Designing a Minibinder Against a GIY-YIG Domain-Containing Protein

The target is a bacterial GIY-YIG domain-containing protein.

Target sequence: MSQWFIYMVRTAKGALYTGITTDVARRFSEHQAGAPKGARSLRGKGPLELVFSVETADRATASKLEWQIKQWPRRQKEALIRGDVILPVSSRDAGV

Starting binder sequence: QEQPEAGMTPEELLEEQIRLFARMSRRQRRRLIRRLRRSNPPAAEVFEEILRRGLSSEEEIRAAVRRARRRDRAARQIINVNGALRREARRQ

The two are predicted to dock like this:
């Protein structure tokens, strides 16, 4: 049974990318390498930095949180990255 | 599957992880760190330093964790890994 994570990557220009995966180090290495496995939006945007990672209850929770976080204003994403805010990772709490 | 409790503050999560890590054997600490290298490399670095320095008491670990979080933006991610610590603590 795979553990699901939500993570964030910062580009050289400071843009933030949010994704989900079962293996954060592998996925981040793929993004750093670029084509063909790295996300198109991150290609050529290096150096990349892994700035956030947390385990979620399951894939459905990870997907829901990913969608929600992508809509957050930059300031809220930065508060999460700084550790000032705790992401609710259970399916019950992900609805906020 | 282990979940952070709803409503825990960052400070409460830090105190939980300090207590859990302090109670782990050296073997448990090494296994945790190996797992964290895959899931949260910045958090793994904090715990690696604590292990390398031989810090064992809650007071020593608390000081090291809080210092790491103040000095290194990436180390602030350690509040996000308590699920891994809880699972490792249960493997005895």
């Amino acid at each position: 049974m795979s553990q699901w994570f939500i993570y964030m990557v910062r580009t050289a220009k400071g843009a933030l990318y949010t994704g989900i995966t079962t293996d954060v180090a592998r996925r981040f290495s793929e993004h750093q390498a670029g084509a063909p496995k790295g996300a198109r939006s991150l290609r050529g945007k290096g150096p990349l930095e892994l700035v956030f990672s947390v385990e979620t209850a399951d894939r459905a929770t990870a997907s829901k949180l990913e969608w929600q976080i992508k809509q957050w204003p930059r300031r809220q994403k930065e508060a999460l990255i700084r550790g000032d805010v705790i992401l609710p990772v259970s399916s019950r709490d992900a609805g906020v | 599957q282990e979940q952070p409790e709803a409503g825990m503050t960052p400070e409460e999560l830090l105190e939980e992880q300090i207590r859990l890590f302090a109670r782990m054997s050296r073997r448990q600490r090494r296994r945790l760190i190996r797992r964290l290298r895959r899931s949260n490399p910045p958090a793994a670095e904090v715990f690696e330093e604590i292990l390398r320095r031989g810090l064992s008491s809650e007071e020593e670990i608390r000081a090291a964790v809080r210092r790491a979080r103040r000095r290194d933006r990436a180390a602030r991610q350690i509040i996000n890994v308590n699920g891994a610590l809880r699972r490792e603590a249960r493997r005895q």

Every structure and outcome described here is a computed prediction, and none has been measured in an experiment.

The first variant changes binder Gln77 to Phe, and the swap seems unfavorable to predicted binding. The comparison is always with the template, the best design so far, which for now is the starting sequence. Gln77, in helix 5, rests against target Val51 and Phe52 and hydrogen bonds to the backbone of the target strand from Val51 to Ser53. Phe77 finds no lasting contact, and binder Asn40 also loses its hydrogen bond to target Ser53. The strand's backbone probably needs a polar partner, which a phenyl ring cannot supply.

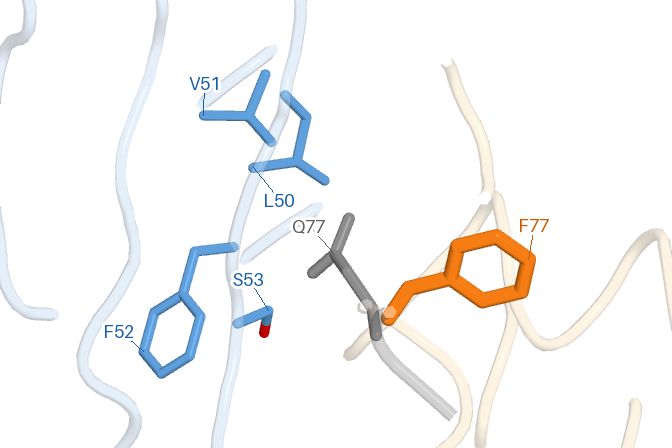
Gln77 to Phe, with the old side chain in gray, the new one in orange, and target Leu50, Val51, Phe52 and Ser53 in blue. The close-ups each come from a single predicted structure, whose polar contacts are dashed; the text counts only contacts that most of the models share.

Swapping Gln3 to Glu and Pro10 to Asp in the template shifts predicted binding sharply for the worse. Gln3, in the binder's opening loop, lies against target Ser90, and Pro10, in helix 1, against target Ile86. The variant cannot be placed reliably on the target. A carboxylate would be a poor neighbor for isoleucine, but the effects of the two swaps cannot be separated.

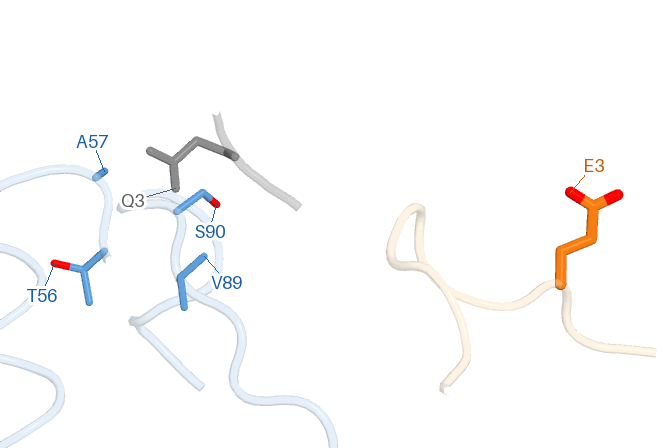
Gln3 to Glu, with the variant laid onto the template's pose near target Thr56, Ala57, Val89 and Ser90.

The Asn80 to Gln variant gives a large loss in predicted affinity. In the template, this helix 5 residue sits against target Phe52 and Val54, whereas the variant has no dependable binding position. Glutamine keeps the amide and adds only a methylene group, so the site may have little tolerance for extra length.

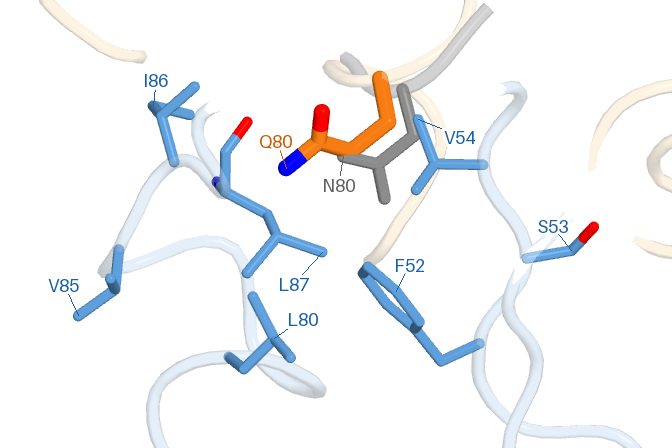
Asn80 to Gln, among target residues including Phe52, Val54 and Ile86.

With Arg38 to Trp and Arg76 to Glu, modelled engagement with the target fades markedly. Binder Arg38, in helix 2, forms a salt bridge with target Asp23 and a backbone-to-backbone hydrogen bond with target Ala25. Binder Arg76, in helix 5, only grazes target Arg82. No convincing complex emerges for the variant. Removing the charge that pairs with Asp23 is a plausible cause, though either swap could contribute.

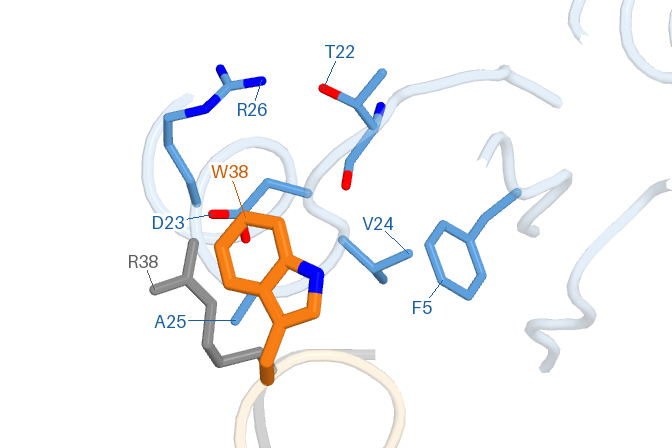
Arg38 to Trp, superimposed on the template's pose beside target Phe5 and Thr22 through Arg26.

It seems that Pro4 to Phe and Ser39 to Val, placed together in the template, are strongly unfavorable to predicted binding. Pro4 is a loop residue with no stable partner on the target. Ser39, in helix 2, touches target Phe5 and hydrogen bonds through its own backbone to target Ser53. The variant's placement is uncertain. Branched valine may crowd this close approach, but the pair does not isolate that effect.

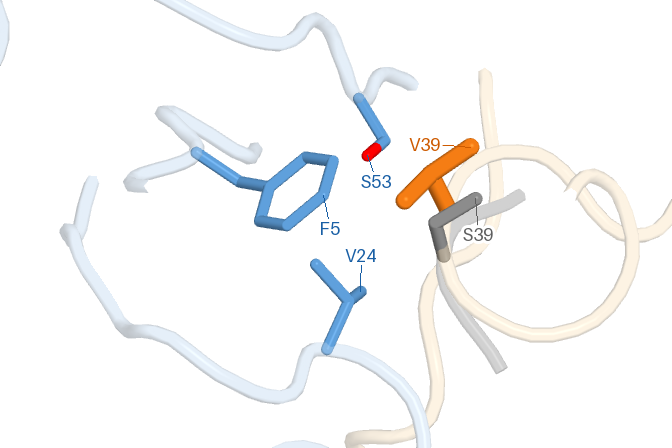
Ser39 to Val, overlaid on the template's pose with target Phe5, Val24 and Ser53.

Changing Gln3 to Ile and Gln77 to Leu shifts computed binding unfavorably. The template's glutamines meet target Ser90 and the Val51 to Ser53 strand, respectively, while the variant is too poorly positioned for new contacts to be read. Leucine, like phenylalanine, has no side-chain group for hydrogen bonding, which fits a polar role for position 77, although Ile3 may share the blame.

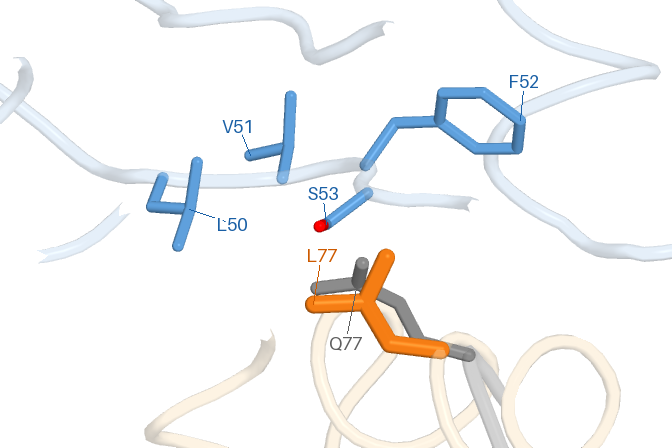
Gln77 to Leu, beside target Leu50 through Ser53.

The variant combining Leu13 to Val and Arg38 to Asp shows a steep drop in predicted affinity. It shortens a helix 1 side chain that leans on target Ile86, and it puts a negative charge where arginine pairs with target Asp23. The binder no longer settles into a clear position. Looser packing and charge repulsion are both reasonable explanations.

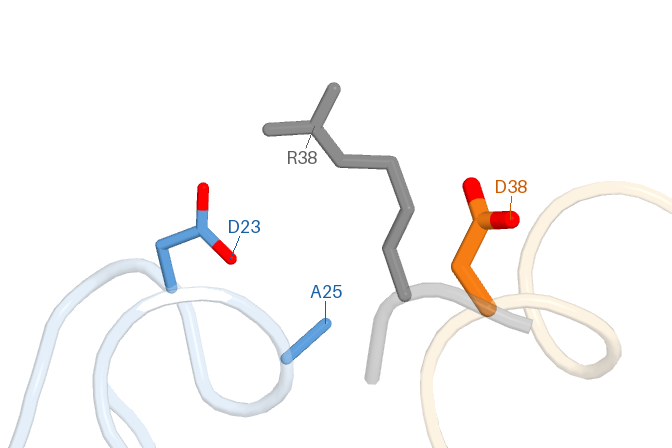
Arg38 to Asp, with target Asp23 and Ala25.

The Asn40 to His variant's engagement with the target is predicted to weaken. Asn40, in the loop between helices 2 and 3, lies against target Ser53 and hydrogen bonds to its backbone. Histidine keeps both interactions, so these contacts do not explain the loss. The binder does shift on the target, perhaps to accommodate the larger ring.

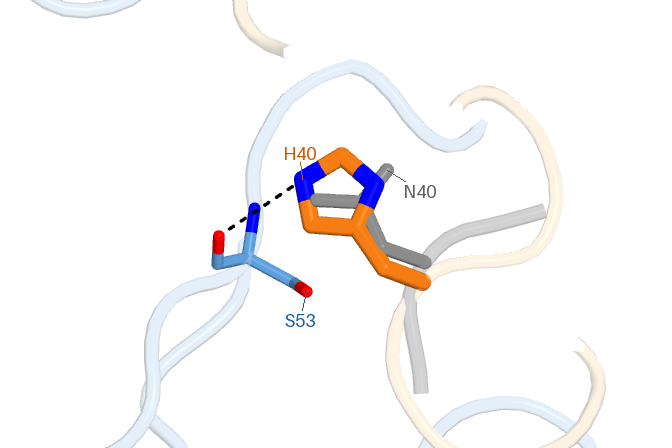
Asn40 to His, next to target Ser53.

Gln77 to Gly appears highly unfavorable to modelled binding. The swap removes both the amide that bonds to the target strand and the carbons that rest on target Val51 and Phe52, and no trustworthy arrangement remains. Glycine also tends to destabilize helices, which may be why the penalty exceeds that of phenylalanine.

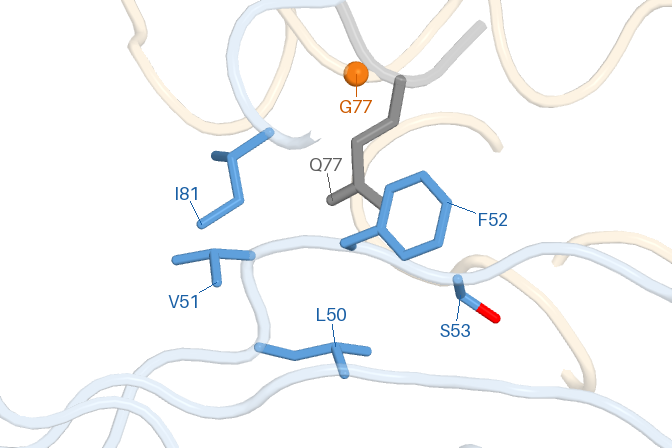
Gln77 to Gly, with target Leu50 through Ser53 and Ile81.

Placing Arg87 to Asn in the template moves predicted binding a long way downward. Arg87, in helix 5, forms a salt bridge with target Glu55. Asparagine is shorter and neutral, and the variant lacks a well-defined complex, suggesting that this charge pair helps hold the helix in place.

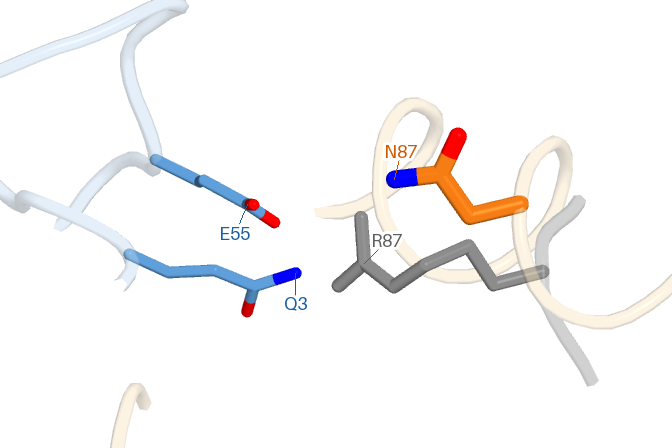
Arg87 to Asn, with target Gln3 and Glu55.

The Asn40 to Gly variant brings a large predicted affinity loss. Without the side chain that meets target Ser53, the binder has no reliable placement. Histidine keeps that contact and costs less, so the side-chain interaction probably matters, though glycine may also make the loop too flexible.

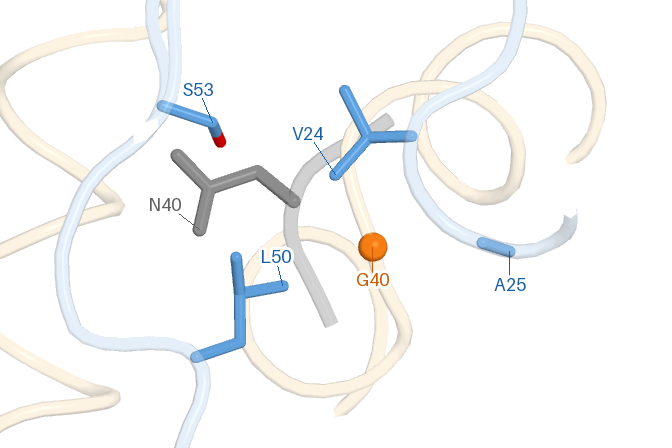
Asn40 to Gly, with target Val24, Ala25, Leu50 and Ser53.

With Gln77 to Ser and Asn80 to Arg, predicted engagement falls away sharply. Both positions face the target strand around Phe52 in the template, and the variant's contacts cannot be assigned with confidence. Serine may be too short to reach the backbone and arginine too long for its site. Both readings agree with the earlier single swaps, but neither is isolated here.

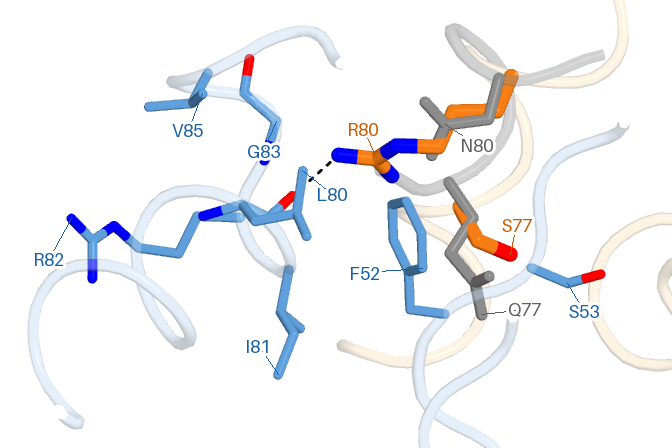
Gln77 to Ser and Asn80 to Arg, among target residues including Phe52, Ser53, Ile81 and Arg82.

It seems that Ser39 to Gly, placed in the still unchanged template, is favorable to predicted binding. Glycine gives up the contact with target Phe5 but keeps the backbone hydrogen bond to target Ser53. Its neighbors gain: Arg38 now hydrogen bonds to the backbone of target Thr22 and lies against Asp23, and binder Pro41 meets target Ala25. Removing the side chain at the end of helix 2 may let the whole segment fit more closely. This variant becomes the template.

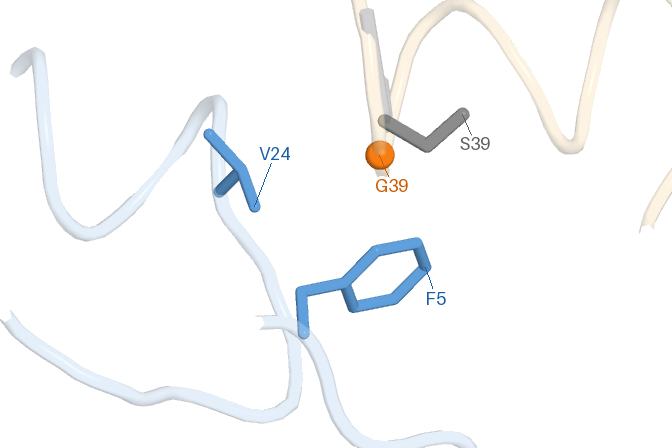
Ser39 to Gly, near target Phe5 and Val24.

Swapping Gln17 to Asn and Pro42 to Leu shifts computed binding favorably. Position 17, in helix 1, has no persistent target contact before or after. In helix 3, Pro42 only brushes target Leu50, whereas Leu42 nestles against both Leu50 and Val51. Binder Pro41 also gains contact with target Val24, while binder Asn80 loses target Phe52. The added hydrophobic packing is the likelier explanation, though neither swap is tested alone. Both join Gly39 in the template.

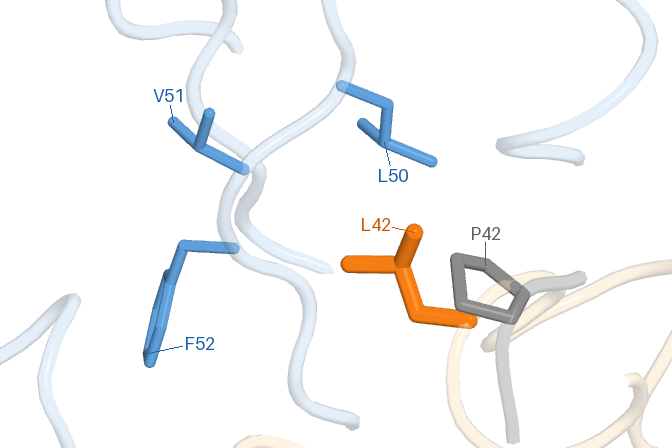
Pro42 to Leu, beside target Leu50, Val51 and Phe52.

The Gly39 to Met variant gives a loss in predicted affinity. Methionine retains the backbone hydrogen bond to target Ser53 and reaches target Phe5 and Glu55, but binder Pro41 parts from target Val24. As with serine, a side chain here seems to make contacts of its own at the expense of the surrounding fit. The template keeps Gly39.

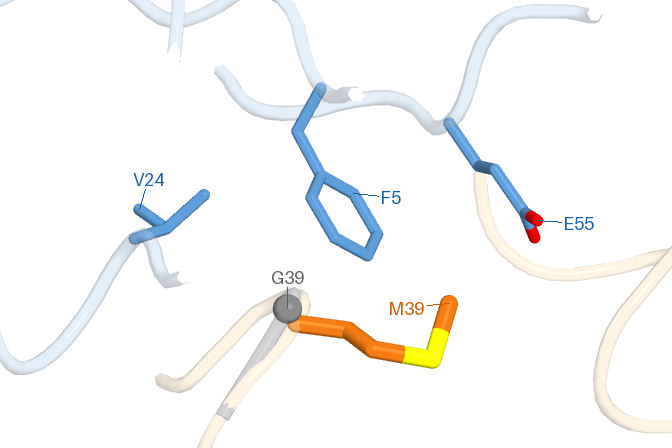
Gly39 to Met, with target Phe5, Val24 and Glu55.

With Leu42 to Phe and Asn80 to Leu, engagement with the target is expected to fade greatly. In the template, Leu42 fits against target Leu50 and Val51, and Asn80 against target Val54. The variant finds no secure position. Both replacements are bulkier, and either might overfill its site despite the hydrophobic surroundings. Neither is kept.

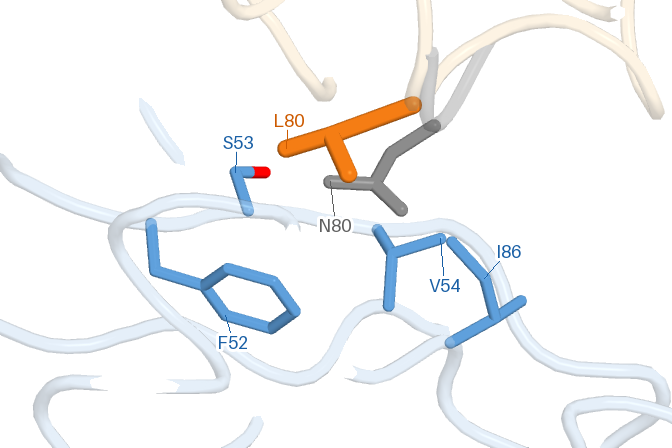
Asn80 to Leu, with target Phe52, Ser53, Val54 and Ile86.

Binder Gly83 to Lys appears favorable to predicted binding. The glycine, in helix 5, makes no regular contact with the target, while lysine lies against target Glu55, the partner of binder Arg87. A positive charge suits that neighborhood, although the modelled contact is packing and not a salt bridge. Replacing glycine may also steady the helix. The swap is carried forward.

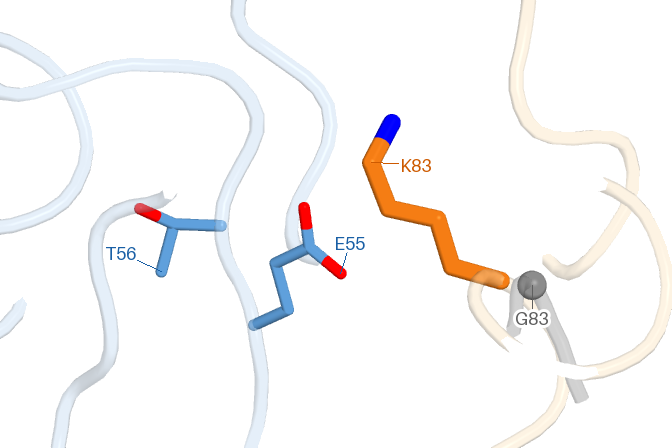
Gly83 to Lys, beside target Glu55 and Thr56.

The best design overall combines Gln17 to Asn, Ser39 to Gly, Pro42 to Leu and Gly83 to Lys. It is predicted to bind far better than the starting design, and its interface is modelled with confidence.

Final binder sequence: QEQPEAGMTPEELLEENIRLFARMSRRQRRRLIRRLRRGNPLAAEVFEEILRRGLSSEEEIRAAVRRARRRDRAARQIINVNKALRREARRQ

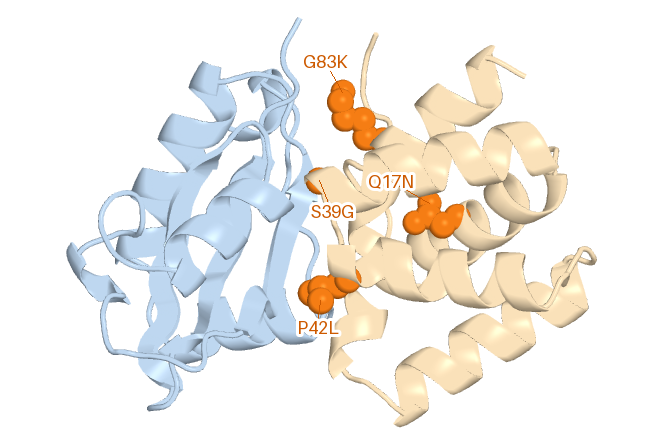
The final complex, with the target in pale blue, the binder in pale orange, and the side chains that differ from the start as orange spheres.

The predictions favor a binder that holds the target strand from Leu50 to Glu55 with two segments. One is helix 5, where Gln77 offers an amide to the target backbone, compact Asn80 fits against target Val54, and the long, positive side chains of Lys83 and Arg87 meet target Glu55. The other runs from binder position 38 to 42. It does best with arginine at 38 to pair with target Asp23, glycine at 39, asparagine at 40 to bond to the backbone of target Ser53, and Pro41 and Leu42 to cover target Ala25, Leu50 and Val51.

Binder Pro10, Leu13 and Ile79 add nonpolar packing around target Ile86, though none is tested by a single swap. The predictions argue against removing the amide at 77 or the arginine at 87, putting glycine at 40 or 77, and enlarging the side chains at 39, 40 or 80. Less directly, the paired swaps caution against losing the positive charge at 38. Extra hydrophobic bulk is not generally rewarded on this target, where the models prefer side chains of fitting size that preserve the hydrogen bonds and charge pairs.